Target: antibiotic biosynthesis monooxygenase from Pseudomonadota, possibly a single domain of it: MLNDVAKAHTVVAILQAAEGKEEALKQALIEVIEPSRKEKQCIEYKLHQDKNNPGQFILYENWQSAEGHVEQFKKPYITALAEQLKELLAKPYQVFFATELP

Starting nanobody, with residues numbered sequentially along the chain: QVQLQESGGGLVQAGGSLRLSCAASGNIYSIPILGWYRQAPGKEREFVAAIEWDGVTSYADSVKGRFTISRDNAKNTVYLQMNSLKPEDTAVYYCASVYGGYWGQGTQVTVSS

This is the structural model for those sequences.
């Protein structure tokens, strides 16, 4: 089989907690890890805390396709996260959609 | 920063159609995913549809086949075409940046029988 369909959809999201919201943001993000990993199209879903800025968090995700990633948005746990983030972020998160280079 | 403004809501009879618009202020390319959510009185907010800036879409099962999300990148605007409307579609509809915590102020859609 040709590898022209090996197009894992990589998502990197960087989230900065508002002052005093660091633990709340951490817990909100932790709550979506297991449900995300159980999504059929999810290859991996990892949360990291920035060592030099503990209020900053990094999601590293791989999805079988962009379509698989967008299907996650149907889920109530994602809607709940989006509502919580209104009060938890210091600034808009940054999101990178990427393809792994050989 | 990004601001999101909905328009196009209103009162319509069952079976009718409405088209909602969501205009983004600022650089919409820094928000790769926009979506529509709705909240009926006494219910939690629920997902309706989402679109990535490259056109990939997803829909809630309850609206699939009746609603179409689209975007016009030249106008930084996302649309929700709502056909075959039912009274249960009555809600405040919000445009949102998925994951970003940005929400519009909402636009009321009322579907009468």
């Amino acid at each position: 089989m040709l590898n022209d369909v090996a197009k894992a959809h990589t998502v990197v999201a960087i989230l900065q907690a508002a002052e005093g919201k660091e633990e709340a943001l951490k817990q909100a993000l932790i709550e979506v890890i297991e449900p995300s990993r159980k999504e059929k199209q999810c290859i991996e879903y990892k949360l990291h805390q920035d060592k030099n800025n503990p209020g900053q968090f990094i999601l590293y995700e791989n999805w079988q396709s962009a379509e698989g990633h967008v299907e996650q948005f149907k889920k109530p746990y994602i809607t709940a996260l989006a509502e919580q983030l209104k009060e938890l972020l210091a600034k808009p998160y940054q999101v990178f959609f990427a393809t792994e280079l050989p | 920063q990004v601001q999101l403004q909905e328009s196009g809501g209103g009162l319509v009879q069952a079976g009718g159609s409405l088209r909602l618009s969501c205009a983004a202020s600022g650089n919409i390319y820094s928000i790769p995913i926009l979506g529509w959510y709705r909240q009926a009185p006494g219910k939690e907010r629920e997902f309706v549809a989402a679109i990535e800036w490259d056109g990939v879409t997803s829909y809630a099962d309850s609206v699939k086949g009746r609603f179409t999300i689209s975007r016009d990148n030249a106008k930084n605007t996302v649309y929700l075409q709502m056909n075959s409307l039912k009274p249960e579609d009555t809600a405040v509809y919000y445009c949102a940046s998925v994951y970003g915590g940005y929400w519009g102020q909402g636009t009321q859609v009322t579907v009468s029988s």

Every structure and outcome below is computed: the verdicts reflect predicted interface quality, and no experiment stands behind them.

## V98→E

If V98→E is made, predicted binding to the target is likely to be far poorer than in the parent, here the starting nanobody. V98 sits in CDR3, with its side chain against the target's F73 and its backbone hydrogen-bonded to the target's Y93. The model finds no dependable placement for E98. A charged group is probably a bad match for greasy F73. The parent is unchanged.

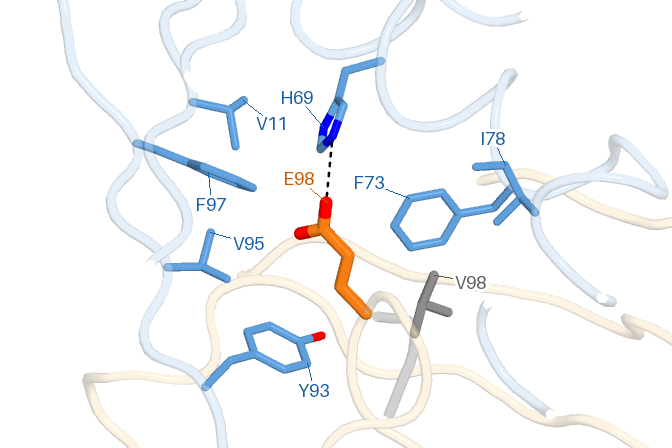
V98→E in close-up, with the old side chain gray, the new one orange and target residues including F73, Y93 and F97 blue. Here and below, any dashes link polar atoms that lie close in one sampled model; only those that persist from model to model count as bonds in the text.

## G100→D/G101→D

G100→D/G101→D predicted binding outlook: likely negative, by a wide margin. In the parent, the backbone of G100 hydrogen-bonds to the target's Y93, while G101 lies lightly near A82, L85 and K86. The variant's own pose is unreliable, so its new contacts are unknown. Both glycines gain bulk and charge, which this close-fitting stretch of CDR3 may not accommodate. The parent stays.

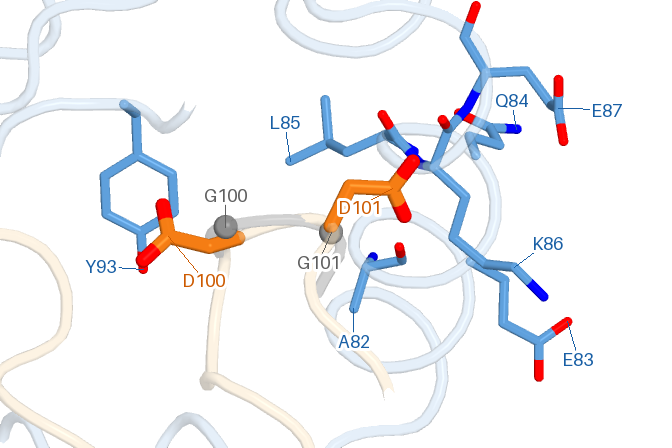
G100→D/G101→D laid onto the earlier design's pose, near target residues A82, L85, K86 and Y93.

## A50→M/S58→Y

If A50→M/S58→Y is introduced into the binder, binding to the target is predicted to weaken sharply. Both positions are in CDR2. A50 lightly touches the target's V70 and F73; S58 rests on V70 and E71 and hydrogen-bonds to E71. The modelled complex is too uncertain to show what replaces this. Both new side chains are much larger, so crowding is a fair guess, though the pair can't be separated. The parent remains as it was.

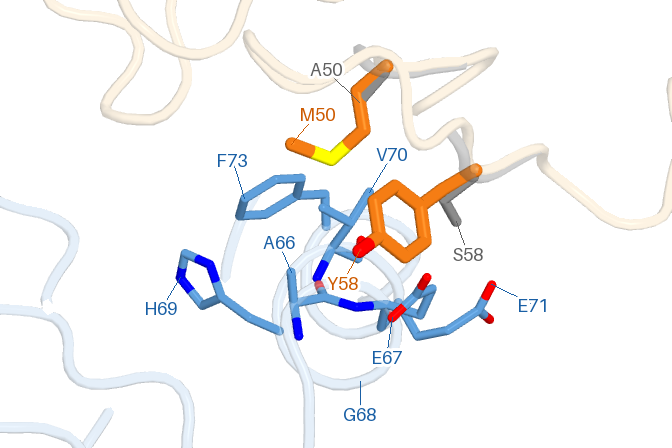
A50→M/S58→Y laid onto the earlier design's pose, near target residues V70, E71 and F73.

## S58→D/Y102→F

If S58→D/Y102→F is made, predicted binding to the target is likely to be far poorer. S58 has the same contacts with V70 and E71 as before, and Y102, in CDR3, covers the target's P92. Again no trustworthy pose emerges. One possible reason is that D58 brings a negative charge close to E71, which is also negative, but Y102→F changes at the same time. The parent is kept.

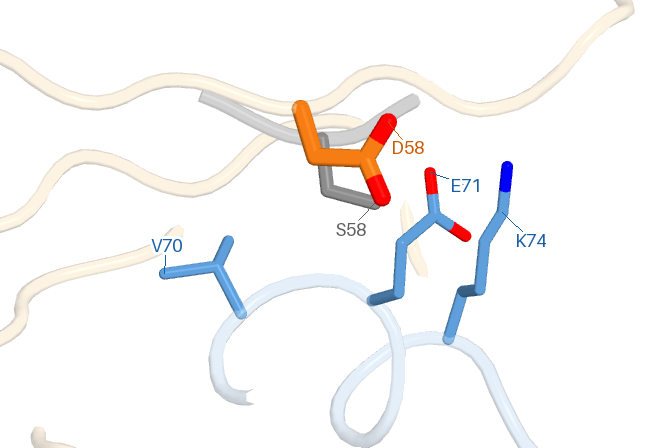
S58→D in close-up, with target residues V70, E71 and K74.

## S97→N/G100→K

S97→N/G100→K predicted binding outlook: likely negative, and strongly so. S97 only grazes the target's Y93, whereas G100 holds Y93 through a backbone hydrogen bond. The replacement contacts can't be read with any confidence. Lysine is long and charged where glycine had no side chain at all, which may disturb the fit, but S97→N could also contribute. The parent doesn't change.

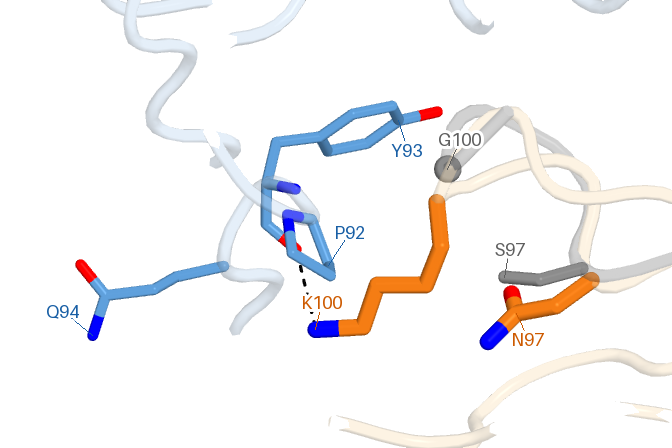
S97→N/G100→K in close-up, with target residues P92, Y93 and Q94.

## D54→E

If D54→E is introduced into the binder, binding to the target is predicted to improve. This CDR2 residue has no lasting contact with the target, either as aspartate or as glutamate. The charge is the same and the side chain only slightly longer, so the contacts don't explain the gain. D54→E is carried forward, and the design containing it becomes the parent.

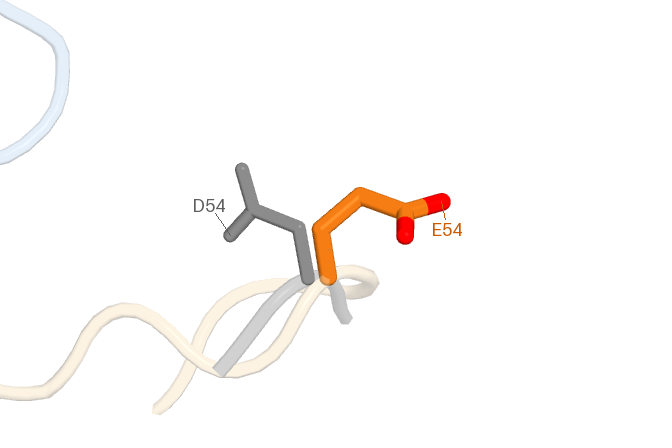
D54→E in close-up, with no target residue near enough to be drawn.

## Y29→Q/I33→F

If Y29→Q/I33→F is made, predicted binding to the target is likely to be comparable. Both residues are in CDR1. Y29 pairs backbone to backbone with the target's V95 and lies on F96; Q29 has no steady contact. I33 sits against F73 and F97, and F33 keeps both while adding H69. Elsewhere, the binder's S58 hydrogen-bonds to the backbone of V70, and its Y99 reaches L85. The losses and gains may roughly cancel. The parent stands.

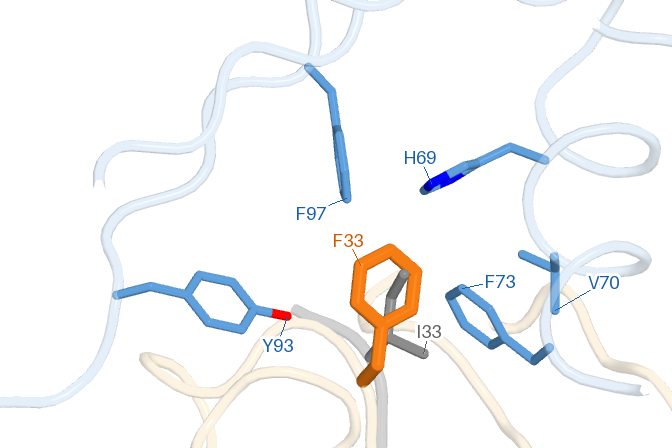
I33→F in close-up, with target residues including H69, F73 and F97.

## Y102→V

Y102→V predicted binding outlook: likely neutral. Y102 covers the target's P92, and V102 does the same with a much smaller side chain. Proline offers a nonpolar surface, so a modest greasy residue may be enough here. The parent is not replaced.

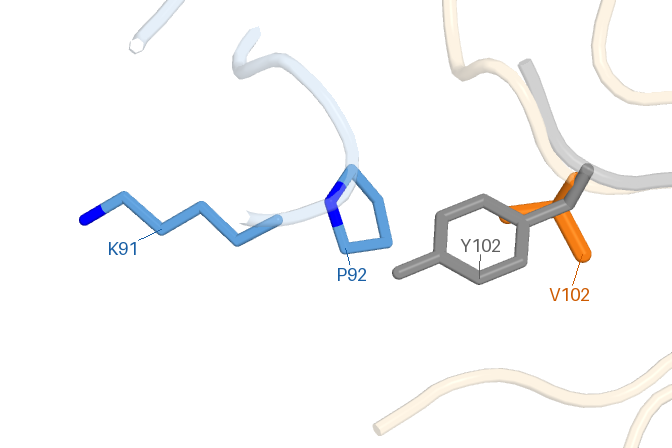
Y102→V in close-up, with target residues K91 and P92.

## I33→E/V56→S

If I33→E/V56→S is introduced into the binder, binding to the target is predicted to weaken greatly. I33 touches F73 and F97, but E33 keeps only F73. V56, in CDR2, lies against A66, E67 and V70; S56 loses E67. The binder's W103 also gives up a hydrogen bond to the backbone of A82 and its contact with E83, while A50 gains F73. A charge between phenylalanines is a plausible culprit, though V56→S may share the blame. The parent holds.

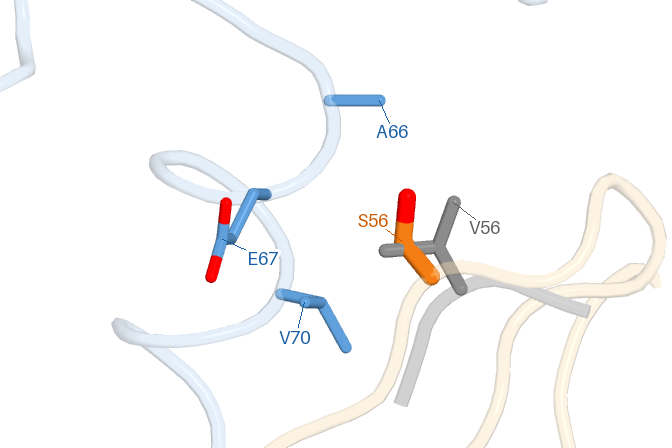
V56→S in close-up, with target residues A66, E67 and V70.

## S30→R

If S30→R is made, predicted binding to the target is likely to be comparable. S30, in CDR1, brushes the target's P92 and Y93, while R30 makes no steady contact. With so little at stake, the long charged side chain may simply point into solvent. The parent is retained.

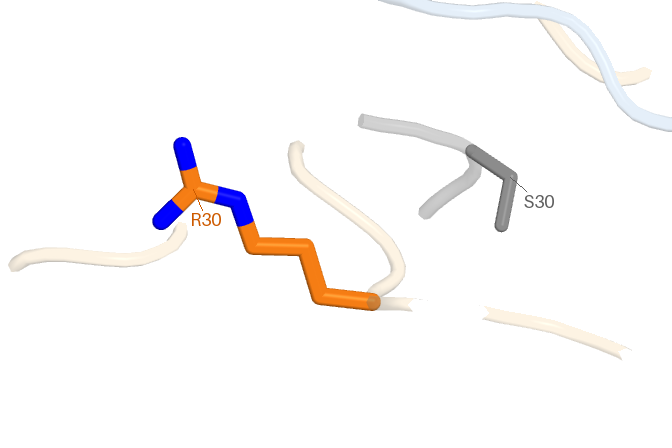
S30→R, with the old binder laid onto the new pose and no target residue near enough to be drawn.

## G100→I

G100→I predicted binding outlook: likely negative, by a large margin. In the current parent G100 lies lightly near the target's L89 and Y93, and I100 has no steady contact with either. This mutation is made alone and adds no charge, so bulk itself looks like a problem at this position. The parent is unaltered.

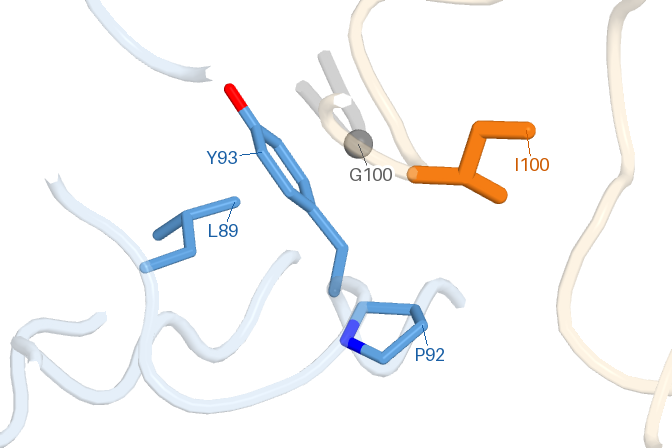
G100→I in close-up, with target residues L89, P92 and Y93.

## T57→R/Y102→F

If T57→R/Y102→F is introduced into the binder, binding to the target is predicted to weaken. Residue 57, in CDR2, skims V70 and E71 as threonine and as arginine alike. Residue 102 stays on P92 with either ring. The contacts are essentially the same, so they don't explain the drop, and neither mutation can be singled out. The parent persists.

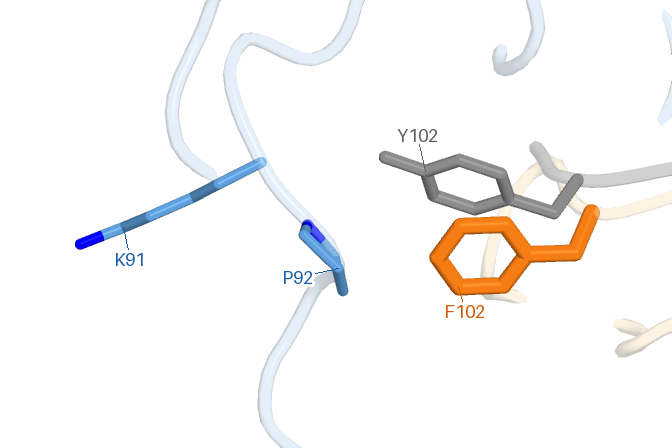
Y102→F in close-up, with target residues K91 and P92.

## S58→D/Y102→N

If S58→D/Y102→N is made, predicted binding to the target is likely to be far poorer. D58 still rests on V70 and E71 and forms a salt bridge with the target's K74, but the hydrogen bond S58 made to E71 is gone. N102 only grazes P92, where Y102 covered it. Negative D58 beside negative E71 may cost more than the salt bridge returns, and polar N102 may add to the loss. The parent carries on.

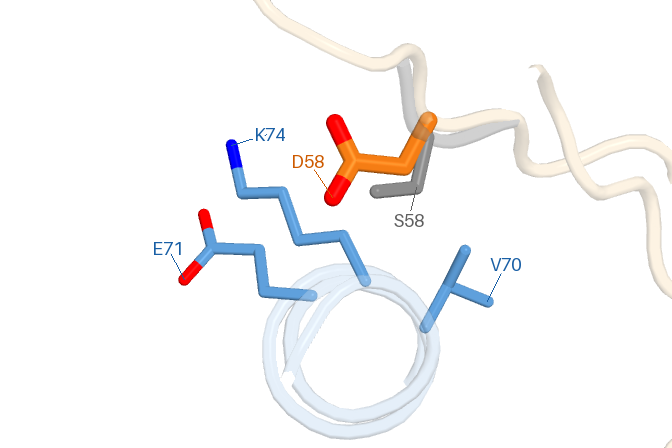
S58→D in close-up, with target residues V70, E71 and K74.

## P32→A/T57→A

P32→A/T57→A predicted binding outlook: likely positive. P32, in CDR1, touches V95 and F97, and A32 keeps only F97. A57 still skims V70 but no longer E71. Around them, the binder's Y29 reaches Q94, S30 hydrogen-bonds to the backbone of Y93, and I33 meets V95. In exchange, S58 loses its hydrogen bond to E71, and W103 loses its bond to the backbone of A82 and its contact with E83. Smaller side chains may let the neighbors settle closer, but the credit can't be divided. Both mutations are carried forward in a new parent.

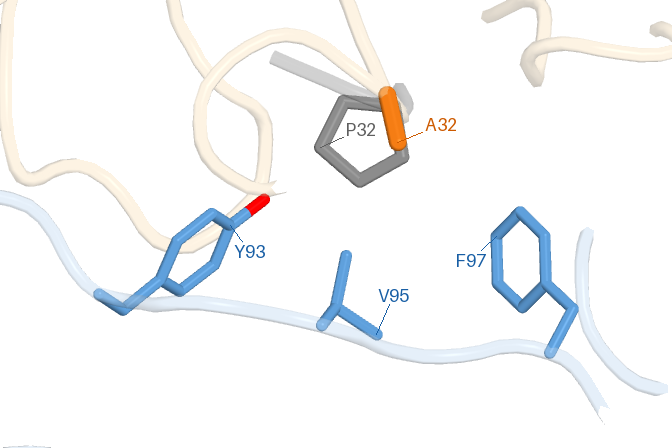
P32→A in close-up, with target residues Y93, V95 and F97.

## I33→Y

If I33→Y is introduced into the binder, binding to the target is predicted to weaken severely. I33 now touches F73, V95 and F97. Y33 keeps the two phenylalanines, loses V95, and gains both contact and a hydrogen bond with H69. The binder's Y99 also picks up A13. A larger, more polar side chain may suit this greasy spot poorly despite the new bond. The parent is preserved.

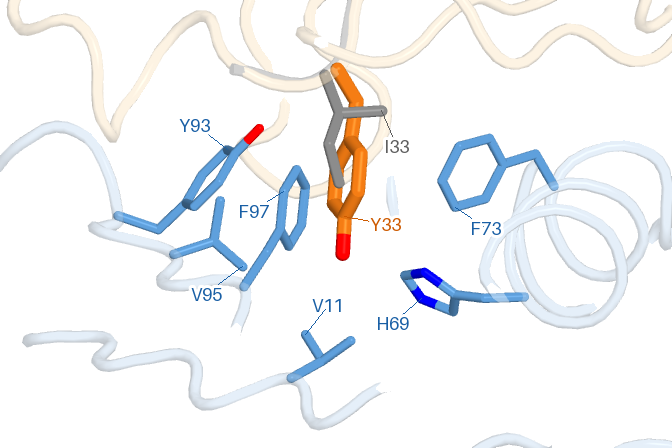
I33→Y in close-up, with target residues including H69, F73, V95 and F97.

## I33→W/Y99→L

If I33→W/Y99→L is made, predicted binding to the target is likely to be far poorer. W33 touches H69, V70, F73 and F97 but loses V95. Y99, in CDR3, hydrogen-bonds to H69 and lies on Y93; L99 drops the bond, keeps Y93 and adds F73. The backbone of V98 gains a hydrogen bond to Y93, while E52 leaves V70. Tryptophan may be too big for the site, but the pair leaves this open. The parent endures.

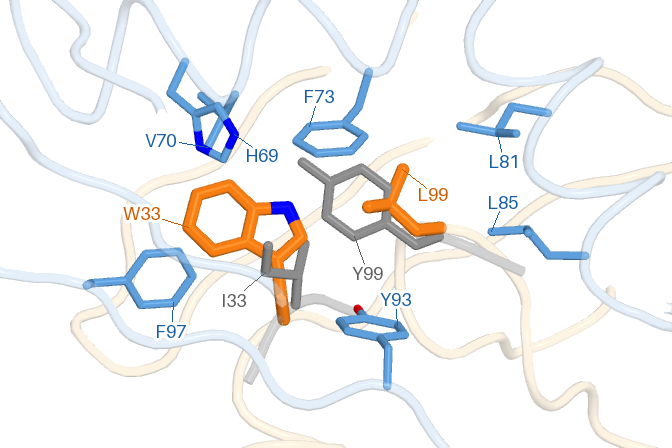
I33→W/Y99→L in close-up, with target residues including H69, F73, L85, Y93 and F97.

## Y29→K/Y99→M

Y29→K/Y99→M predicted binding outlook: likely positive. K29 keeps everything Y29 had: contact with Q94 and F96, and backbone pairing with V95. M99 gives up the hydrogen bond to H69, stays on Y93 and adds L81 and L85. The binder's S58 also reaches K74 and W103 reaches E83, while I33 loses V95. Greasy methionine is a natural match for the leucines, though Y29→K may contribute. Both mutations pass into a new parent.

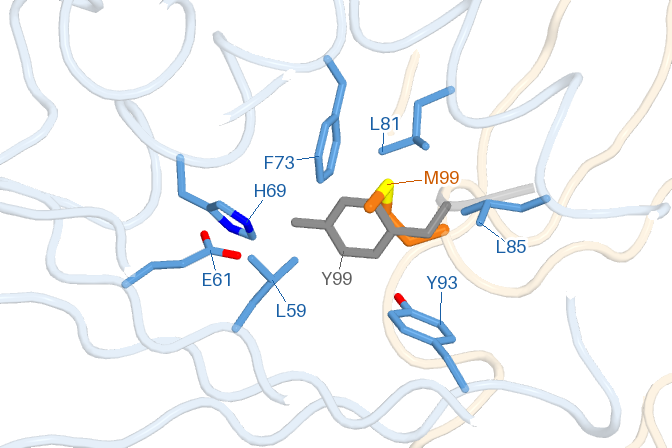
Y99→M in close-up, with target residues including H69, L81, L85 and Y93.

## I31→L/S58→A

If I31→L/S58→A is introduced into the binder, binding to the target is predicted to stay about the same. Residue 31, in CDR1, has no steady contact in either form. A58 loses the hydrogen bond S58 made to the backbone of V70, yet still lies against V70, E71 and K74. That bond may be worth little next to the contact that remains. The parent is maintained.

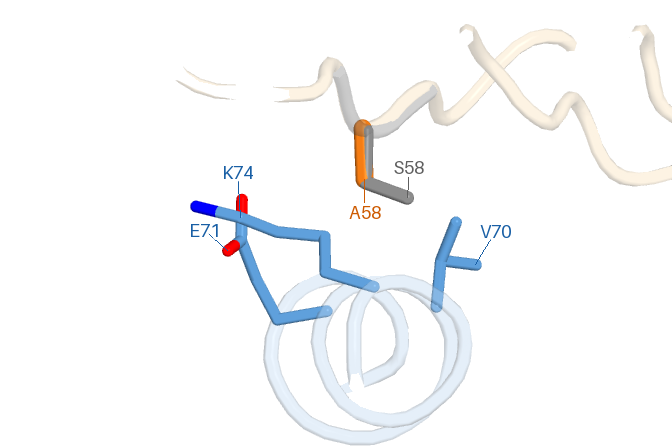
S58→A in close-up, with target residues V70, E71 and K74.

## V56→A

If V56→A is made, predicted binding to the target is likely to be comparable. A56 keeps A66 and E67 but no longer reaches V70. Meanwhile, I33 regains V95, and E52 hydrogen-bonds to H9 and H69. These gains may offset the smaller side chain. The parent is still the one carrying Y29→K/Y99→M.

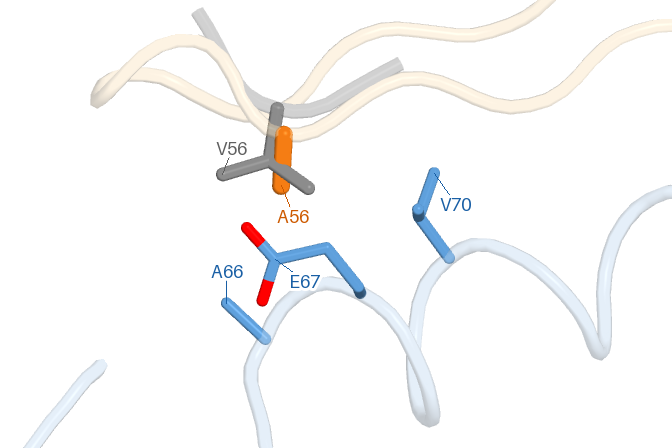
V56→A in close-up, with target residues A66, E67 and V70.

## What this target wants from a binder

That parent is the overall best, predicted to be far better than the start. It combines D54→E, P32→A/T57→A and Y29→K/Y99→M: QVQLQESGGGLVQAGGSLRLSCAASGNIKSIAILGWYRQAPGKEREFVAAIEWEGVASYADSVKGRFTISRDNAKNTVYLQMNSLKPEDTAVYYCASVMGGYWGQGTQVTVSS

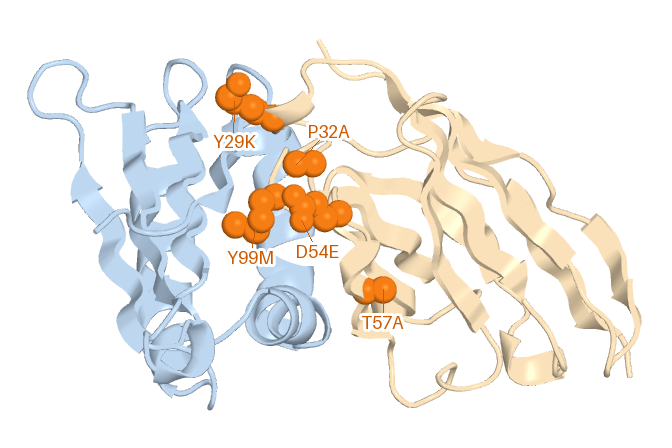
The whole final complex, with the target pale blue, the binder pale orange and the side chains that differ from the start as orange spheres.

The predictions favor a greasy center. Position 33 faces F73 and F97 and does best with isoleucine. Tyrosine alone is far worse there, and glutamate and tryptophan appear only in pairs that fail badly; phenylalanine is tolerated alongside Y29→Q. V98, also on F73, should stay nonpolar. At 99, methionine suits L81, L85 and Y93, though its gain is shared with Y29→K.

Other positions need little bulk. Position 100 should remain glycine, since isoleucine alone is heavily penalized. Position 58 does well with serine and apparently alanine, while aspartate and tyrosine occur only in poor pairs. Position 56 accepts valine or alanine. At 102, tyrosine or valine covers P92; phenylalanine and asparagine remain unresolved because each came with another mutation.

At the rim, charge can help when it is matched: R45 pairs with E83 and D61 with K74. Neither was varied, so keeping them is the cautious choice. The things to avoid are charge against the phenylalanines, bulk at G100 and, more tentatively, a negative charge beside E71. D54→E is a reminder that a predicted gain can come without any visible contact to explain it.